A minibinder for DELTA-sagatoxin-Srs1a

The surface that concerns us on DELTA-sagatoxin-Srs1a has two parts: a largely hydrophobic N-terminal helix, and neighbouring strands and loops offering backbone groups, prolines and charges. A three-helix binder of 66 residues covered both. Every structure and outcome here was computed, not measured.

The target: MEIVEALNFGADLLQTTLAVTGALNAFSPRRQCSVHITNLSDRYTLENPRTYSCRGSCVDPLPPRILPSSSGGAVFAKTPRTGRGFSGIATYDLLDGSTGEASEQMAVMFKVPYDLNFKANAYAVGVFDVNKKINKYFYENMTRNTEASVTKGRAKGPSLIHECQSVTIRATMSDCAAPVIKVHVSDN

The starting binder: NELVKELYRQYLKYIAEFGDTPEAIEAVKKLYPVVLMLSKDPEVKDDKYLIQLRQDIENYLDEKLQ

Folding the sequences together gives this model.
Amino acid sequence: MEIVEALNFGADLLQTTLAVTGALNAFSPRRQCSVHITNLSDRYTLENPRTYSCRGSCVDPLPPRILPSSSGGAVFAKTPRTGRGFSGIATYDLLDGSTGEASEQMAVMFKVPYDLNFKANAYAVGVFDVNKKINKYFYENMTRNTEASVTKGRAKGPSLIHECQSVTIRATMSDCAAPVIKVHVSDN
Amino acid sequence: NELVKELYRQYLKYIAEFGDTPEAIEAVKKLYPVVLMLSKDPEVKDDKYLIQLRQDIENYLDEKLQ
């Protein structure tokens, strides 16, 4: 099956027709969270991106890989017409250039509350076994305070520094309705 | 690829509107093998929107078919 035929068949299943227009994208909604990741590691390539979203979606996806000395990002947006906040997780495998294998993945998690007057933006970073499945349980485990594999905080608090044997992850998050999380990954 | 990007955008709109319906579950179950086939095609397998679409489908079905 040709790619265009497969895409049109997929669109038919969603009761729609594919049309590329010059119209402006709705990627400027006030309820989104951007994640910008800079790979400052010489040893690791960030590869095989995975995401999980709760009451939201990843509307501008992560690139398939981020090479050493390179950057990439994603945008997550809240599901329309919900009266609750939204959250998400993005992960990359840490592909070791010396072995050609990945044994760990890095993760960035965020929570954007519905009403910032009552709760502040929150986020976390961590490093996990590459085989951990990125799902609801993974998200819930990242929010717990007892995990040594996770460093968490509020956007109003200090920047995050997560050190492990392989990498150091540094992150900040802006404290507004459409926050930006900036993440730096470096070798240890 | 602009057509892959547009398919993903249509998927997001569809799920936002109909994602809690049994009809959406069946539509997404039928869409999944098409997306898996596209994920193997060298022309689009590394397209970030296709990668994301596949993951979103897998997450959706995992949650709905529990």
């Amino acid at each position: 099956m040709e790619i265009v035929e497969a895409l049109n068949f997929g669109a038919d299943l969603l009761q729609t027709t594919l049309a590329v227009t010059g119209a402006l994208n709705a990627f400027s909604p006030r309820r989104q969270c951007s994640v910008h990741i800079t790979n400052l590691s010489d040893r690791y390539t960030l590869e095989n991106p995975r995401t999980y979203s709760c009451r939201g979606s990843c509307v501008d996806p992560l690139p398939p890989r981020i090479l050493p000395s390179s950057s990439g990002g994603a945008v997550f947006a809240k599901t329309p017409r919900t009266g609750r906040g939204f959250s998400g997780i993005a992960t990359y495998d840490l592909l070791d250039g010396s072995t050609g294998e990945a044994s760990e993945q890095m993760a960035v998690m965020f929570k954007v509350p519905y009403d910032l007057n009552f709760k502040a933006n929150a986020y976390a970073v961590g490093v996990f076994d590459v085989n951990k499945k990125i799902n609801k349980y993974f998200y819930e485990n990242m929010t717990r305070n007892t995990e040594a594999s996770v460093t968490k905080g509020r956007a109003k608090g200090p920047s995050l520094i997560h050190e492990c044997q392989s990498v150091t992850i540094r992150a900040t998050m802006s404290d507004c309705a459409a926050p930006v999380i900036k993440v730096h990954v470096s070798d240890n | 690829n602009e057509l892959v990007k547009e398919l993903y955008r249509q998927y997001l709109k569809y799920i936002a509107e109909f994602g809690d319906t049994p009809e959406a579950i069946e539509a997404v179950k039928k869409l999944y093998p098409v997306v898996l086939m596209l994920s193997k095609d060298p022309e689009v397998k590394d397209d970030k929107y296709l990668i994301q679409l596949r993951q979103d489908i897998e997450n959706y079905l995992d949650e709905k078919l529990q």

Each variant was made by mutating the baseline, meaning the best binder so far.

1. We begin with Lys48→His, in the binder's third helix. The lysine formed a salt bridge with target Asp60 and lay against Pro61 and Leu62. This binder was predicted to underperform the baseline. It could not be placed reliably, but histidine, shorter and mostly neutral, probably gave up the salt bridge.

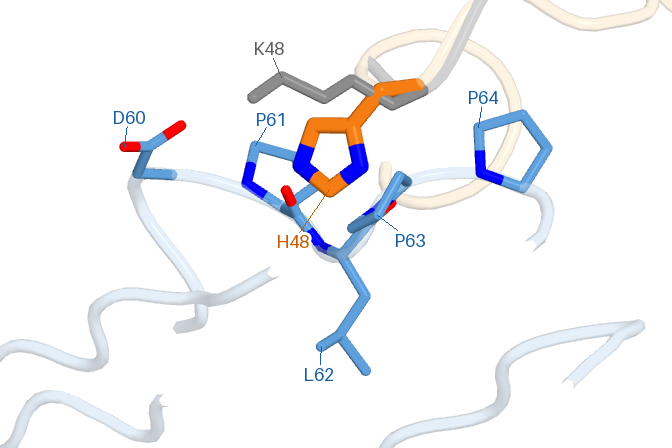
Lys48→His overlaid on the baseline pose, with the old side chain gray, the new one orange and target Asp60 through Pro64 blue. Here and below, any dashes link polar atoms that lie close in one sampled model; the description keeps to bonds found in a majority of the models.

2. Next came Leu7→Val, Tyr14→Arg and Leu38→Phe. On the target helix, the first position had touched Leu7, Ala11 and Leu18, the second Leu14, and the third Ile3, Ala6 and Leu7. Together they brought a steep decline in predicted binding. No dependable pose emerged; disrupted hydrophobic packing was plausible, though no single mutation could be blamed.

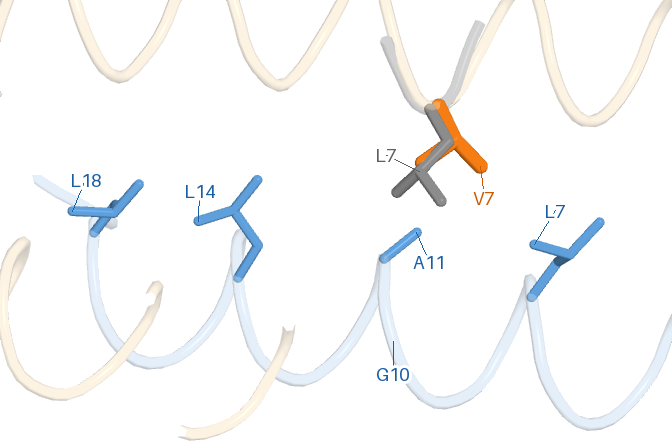
Leu7→Val beside target Leu7, Ala11, Leu14 and Leu18.

3. Lys48→Val again replaced the partner of target Asp60, Pro61 and Leu62. The computed outcome, against the baseline, was a large loss. The pose was uncertain, but valine, like histidine, presumably lacked the necessary reach and charge.

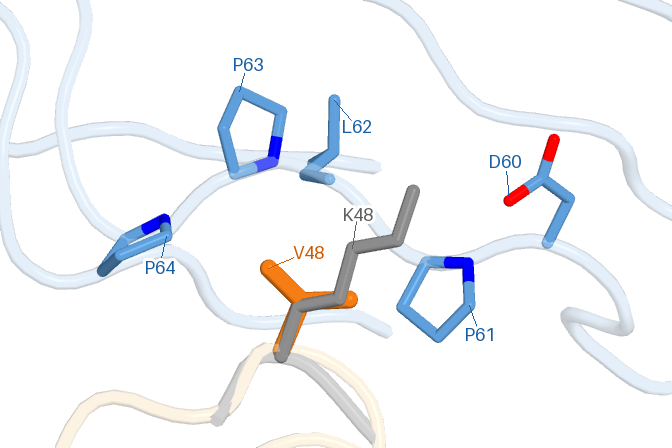
Lys48→Val overlaid on the baseline pose, near target Asp60, Pro61 and Leu62.

4. Next door, Tyr49→Ile removed a ring that rested on target Pro61. Following this mutation, the binder was predicted to bind far more weakly. Its placement was unresolved. Aromatic rings stack well on proline, and a branched side chain probably made a poor substitute.

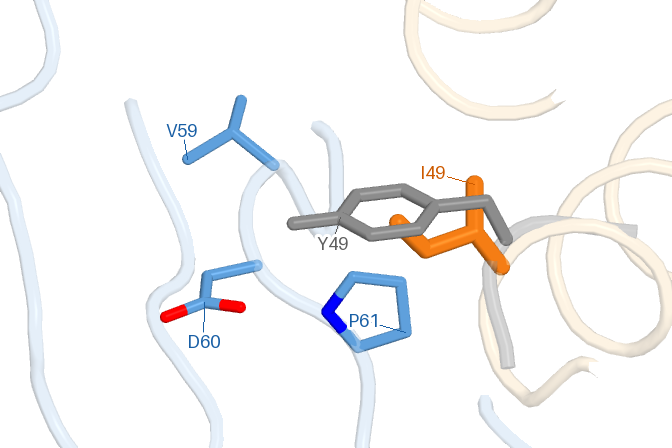
Tyr49→Ile overlaid on the baseline pose, near target Val59 and Pro61.

5. Tyr49→Trp offered a larger ring in place of the one on target Pro61. By the model's reckoning, this was a much weaker binder than the baseline. Again there was no trustworthy pose. Aromaticity alone was apparently insufficient; tyrosine's size or hydroxyl may have mattered.

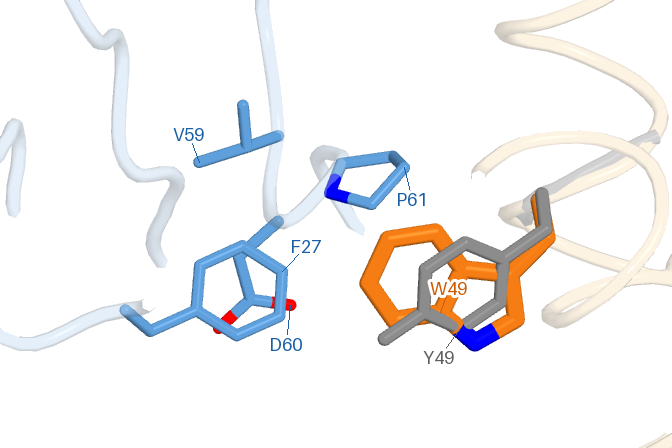
Tyr49→Trp overlaid on the baseline pose, near target Phe27 and Pro61.

6. Lys5→Thr changed a first-helix residue with no lasting target contact. The binder with threonine was predicted to outbind the baseline, and replaced it. Threonine made no steady contact either, and binder Gln55 stopped touching target Arg50, so the contacts did not explain the gain.

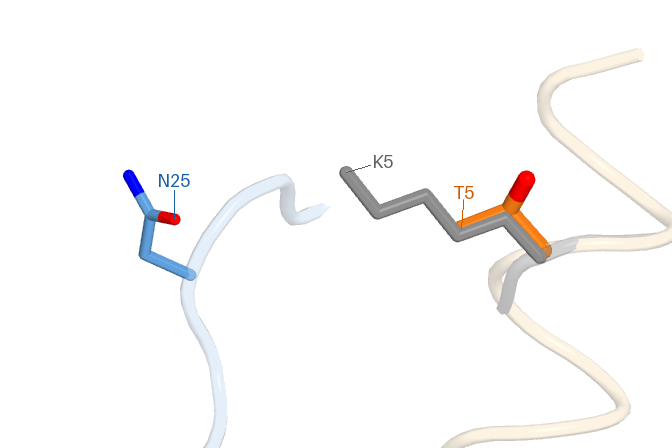
Lys5→Thr with target Asn25.

7. Leu31→Met altered a second-helix residue seated against target Gly10, Leu13 and Leu14. What we got was a sharp decline in computed binding. No pose was convincing. Glycine leaves a hollow on a helix, which leucine's branched tip may have filled better than flexible methionine.

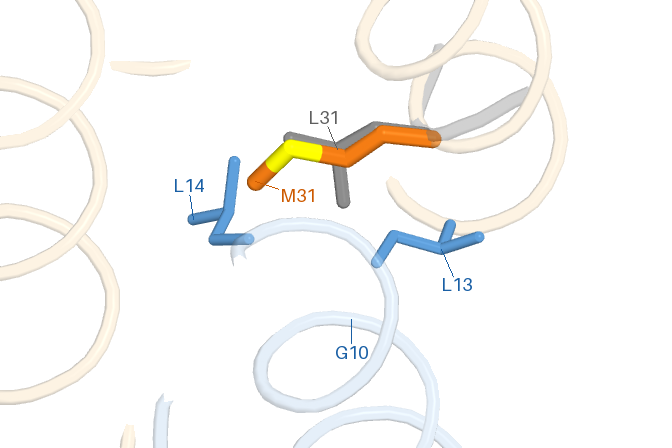
Leu31→Met overlaid on the baseline pose, against target Gly10, Leu13 and Leu14.

8. Leu7→Ile, Leu12→Ile and Glu43→Tyr came together. Binder Leu7 had touched target Leu7, Gly10, Ala11 and Leu18; Leu12, target Ser57 and Val59; and Glu43, target Ile3. Relative to the baseline, the prediction was a heavy loss. Ile7 kept only target Leu7 and Ala11, Ile12 kept both partners, and Tyr43 held none. Binder Asp62 also lost its salt bridge to target Lys133, so the cost may have been spread widely.

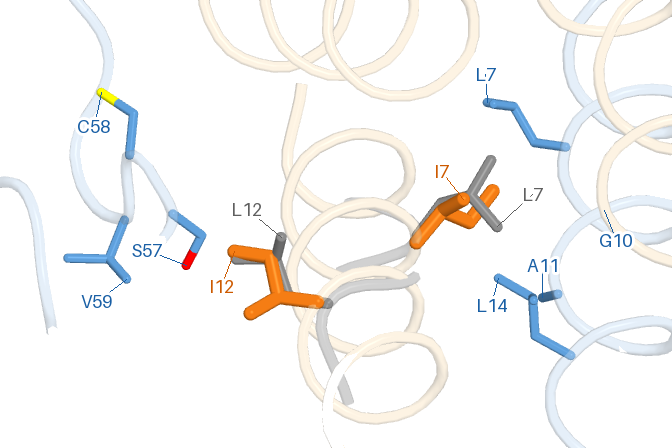
Leu7→Ile and Leu12→Ile with target Leu7, Ala11, Ser57 and Val59.

9. Gln55→Asn shortened a third-helix side chain that hydrogen-bonded to the backbone of target Pro49 and Thr51. After this mutation, predicted binding was far stronger, and the variant became the baseline. Asparagine bonded to both the backbone and side chain of Thr51, while binder Asp46 gained a salt bridge to target Arg65. The shorter amide probably fitted this strand more snugly.

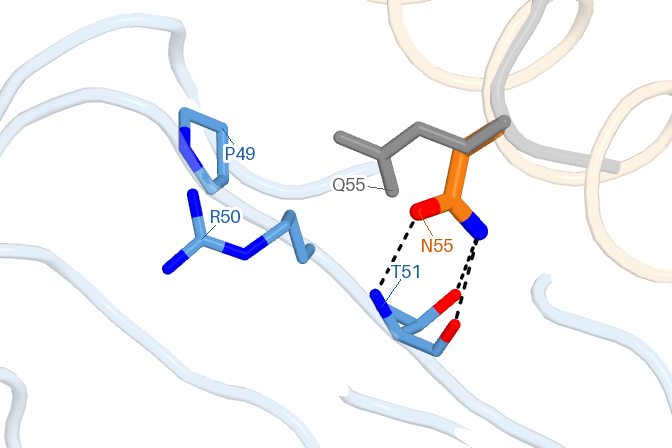
Gln55→Asn beside target Pro49, Arg50 and Thr51.

10. Glu6→Asp, Leu31→Phe and Glu43→Ile changed the residues touching, respectively, target Leu18, the Gly10 hollow and Ile3. The model judged this a weaker binder than the baseline. Asp6 lost contact, Phe31 kept target Gly10 and Leu14 but not Leu13, and Ile43 stayed on Ile3. The ring may have fitted poorly, though its effect was not isolated.

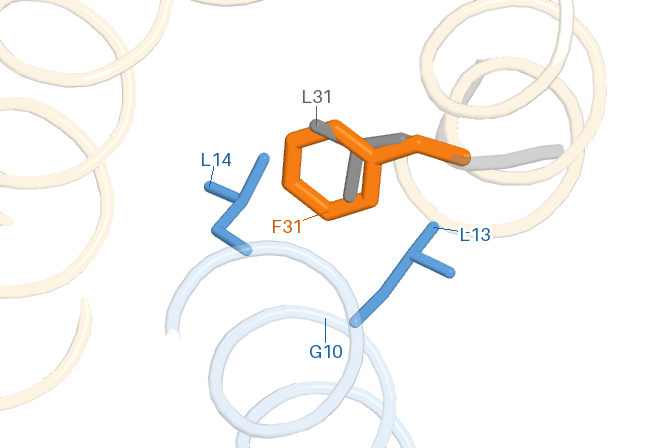
Leu31→Phe against target Gly10, Leu13 and Leu14.

11. Asn1→His changed the binder's first residue, which only grazed target Leu7. The binder with histidine fell short of the baseline in predicted binding. His1 found no stable partner, while binder Leu12 and Lys13 picked up target Phe27 and Ala26. These contacts left the loss unexplained.

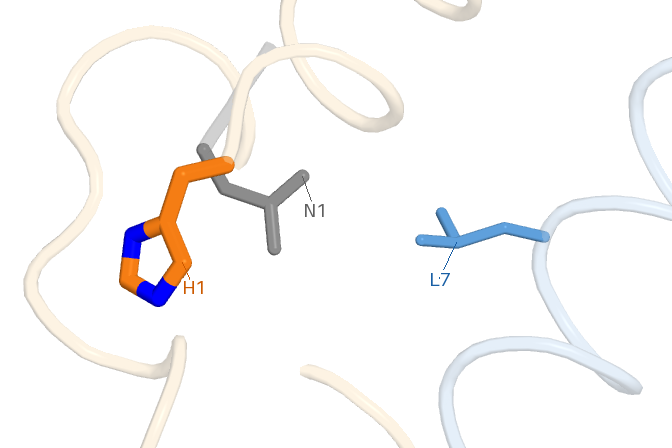
Asn1→His near target Leu7.

12. Ala27→Thr enlarged a second-helix residue that just brushed target Leu13. Introducing it gave essentially no shift in modelled binding, and the baseline stayed. Threonine settled against Leu13, but binder Leu3, Glu6 and Leu7 released target Leu18 as binder Tyr14 reached it. Gains and losses perhaps cancelled.

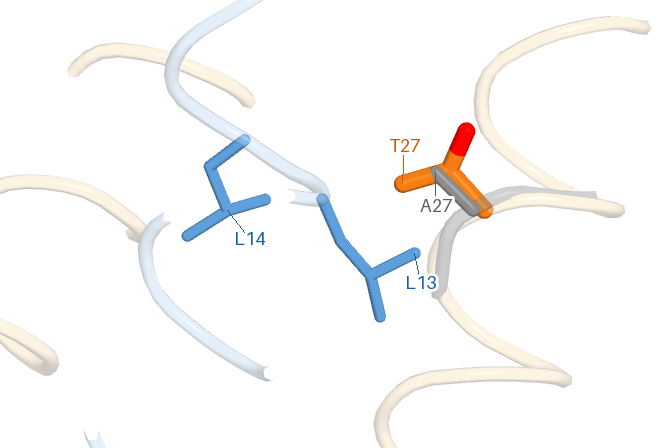
Ala27→Thr beside target Leu13 and Leu14.

13. Ala27→Thr returned beside target Leu13, now with Leu3→Lys and Glu6→Leu. Binder Leu3 had touched target Val4, Leu7 and Leu18, and Glu6 had also touched Leu18. The predicted outcome was a gain over the baseline, and all three were carried forward. Lys3 kept only target Leu7, Leu6 had no steady partner, and Thr27 met Leu13. Since threonine alone had changed little, the other mutations probably contributed, though the contacts did not show how.

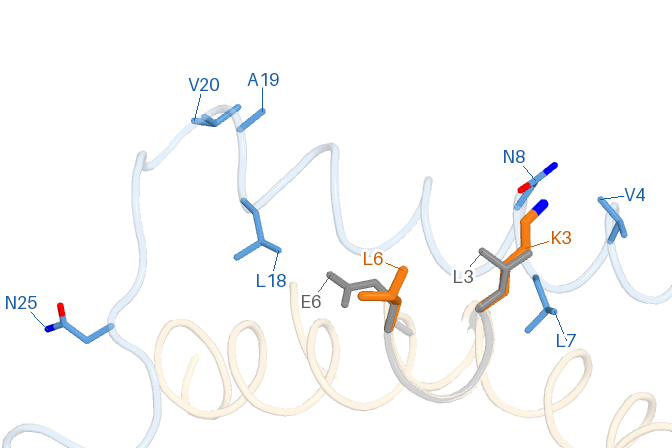
Leu3→Lys and Glu6→Leu with target Val4, Leu7 and Leu18.

14. Tyr11→Phe removed the hydroxyl from a first-helix ring that by now only skimmed target Leu14. Afterwards, the binder was expected to bind about as strongly as before, and tyrosine stayed. Phenylalanine touched Leu14 just as lightly, suggesting that the hydroxyl contributed little.

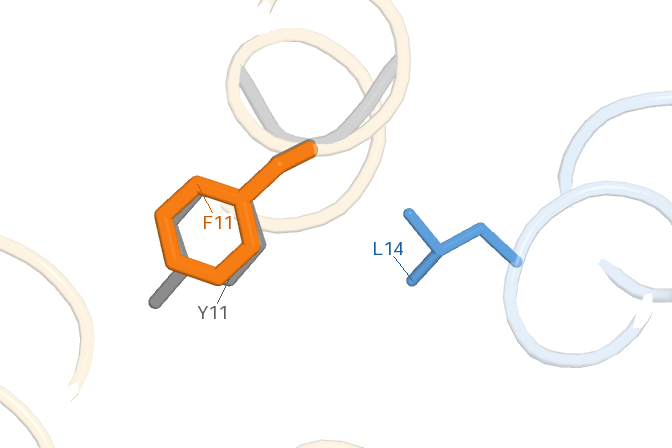
Tyr11→Phe near target Leu14.

15. Leu7→Tyr, Tyr11→Gln and Tyr14→Leu reshaped the first helix, where the leucine had met target Gly10 and Ala11 and both tyrosines lay by target Leu14. As modelled, this was a far weaker binder than the baseline. The pose shifted, with the new residues touching target Ala11, Leu14 and Leu18, respectively, and binder Tyr8 lost its hydrogen bond to the target's Cys58 backbone. Crowding by Tyr7 was one possible cause.

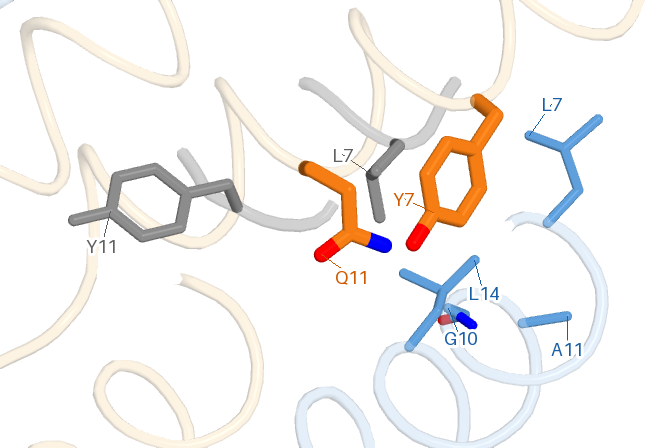
Leu7→Tyr and Tyr11→Gln with target Gly10, Ala11 and Leu14.

16. Asn55→Tyr replaced the amide bonded to target Thr51. This binder was predicted to trail the baseline by a wide margin. Tyrosine leaned on target Arg50 without those hydrogen bonds, and binder Asp46 and Glu63 lost their links to target Arg65 and Tyr52. As with glutamine, a longer side chain seemed ill suited here.

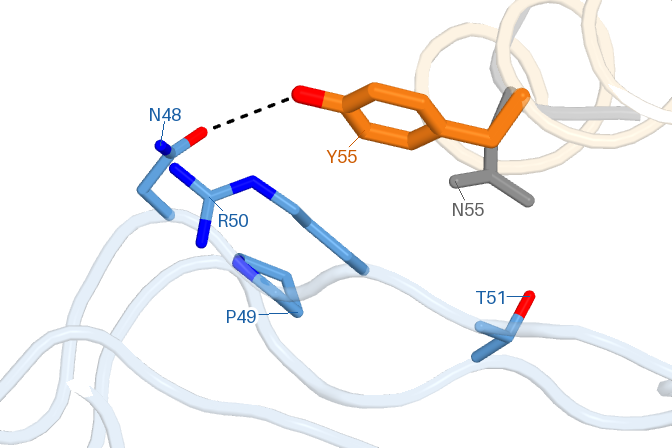
Asn55→Tyr beside target Pro49, Arg50 and Thr51.

17. Leu12→Tyr, Met37→Glu and Asp41→Tyr were combined. Binder Leu12 had touched target Phe27, Ser57 and Val59; Met37, target Met1; and Asp41, target Ile3. The result was a large decline in predicted binding. Tyr12 hydrogen-bonded to Ser57 but lost Val59, Glu37 scarcely reached Met1, and Tyr41 kept Ile3 while bonding to the Met1 backbone. The new hydrogen bonds apparently could not repay the lost hydrophobic packing.

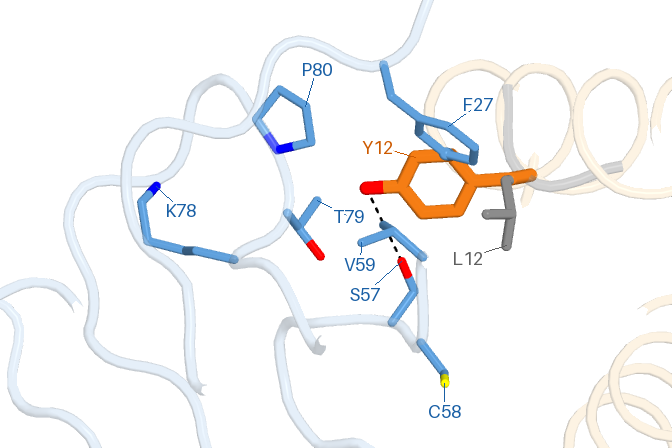
Leu12→Tyr among target Phe27, Ser57 and Val59.

The best design overall was variant 13, carrying Leu3→Lys, Lys5→Thr, Glu6→Leu, Ala27→Thr and Gln55→Asn. Its predicted binding was far better than that of the starting binder, and its interface was modelled with confidence.

Its sequence: NEKVTLLYRQYLKYIAEFGDTPEAIETVKKLYPVVLMLSKDPEVKDDKYLIQLRNDIENYLDEKLQ

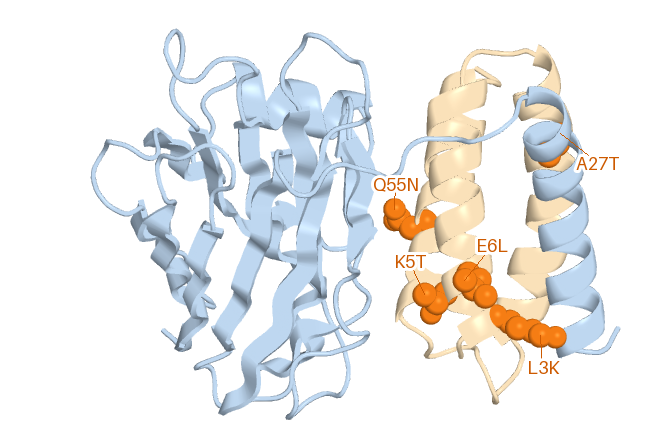
The final complex, with the target pale blue, the binder pale orange and the side chains changed from the start as orange spheres.

So what did this target want? Along its strands and loops, the predictions favored closely fitted side chains: a short amide at binder position 55 for target Thr51, a long, positive lysine at 48 for target Asp60, and tyrosine at 49 over target Pro61. Along its helix, they favored leucine at binder position 31 against target Gly10, Leu13 and Leu14. Leucines at binder positions 7, 12 and 38 also looked worth keeping, though that evidence came only from combined mutations. At the margins, they preferred binder Thr5, and Lys3, Leu6 and Thr27 as a set, for unclear reasons.

The predictions argued against bulk at binder position 55, losing the charge at 48, and assuming that similar side chains were interchangeable at 31 or 49. Added contacts alone did not reliably improve computed binding; the shape and reach of each side chain appeared to matter more.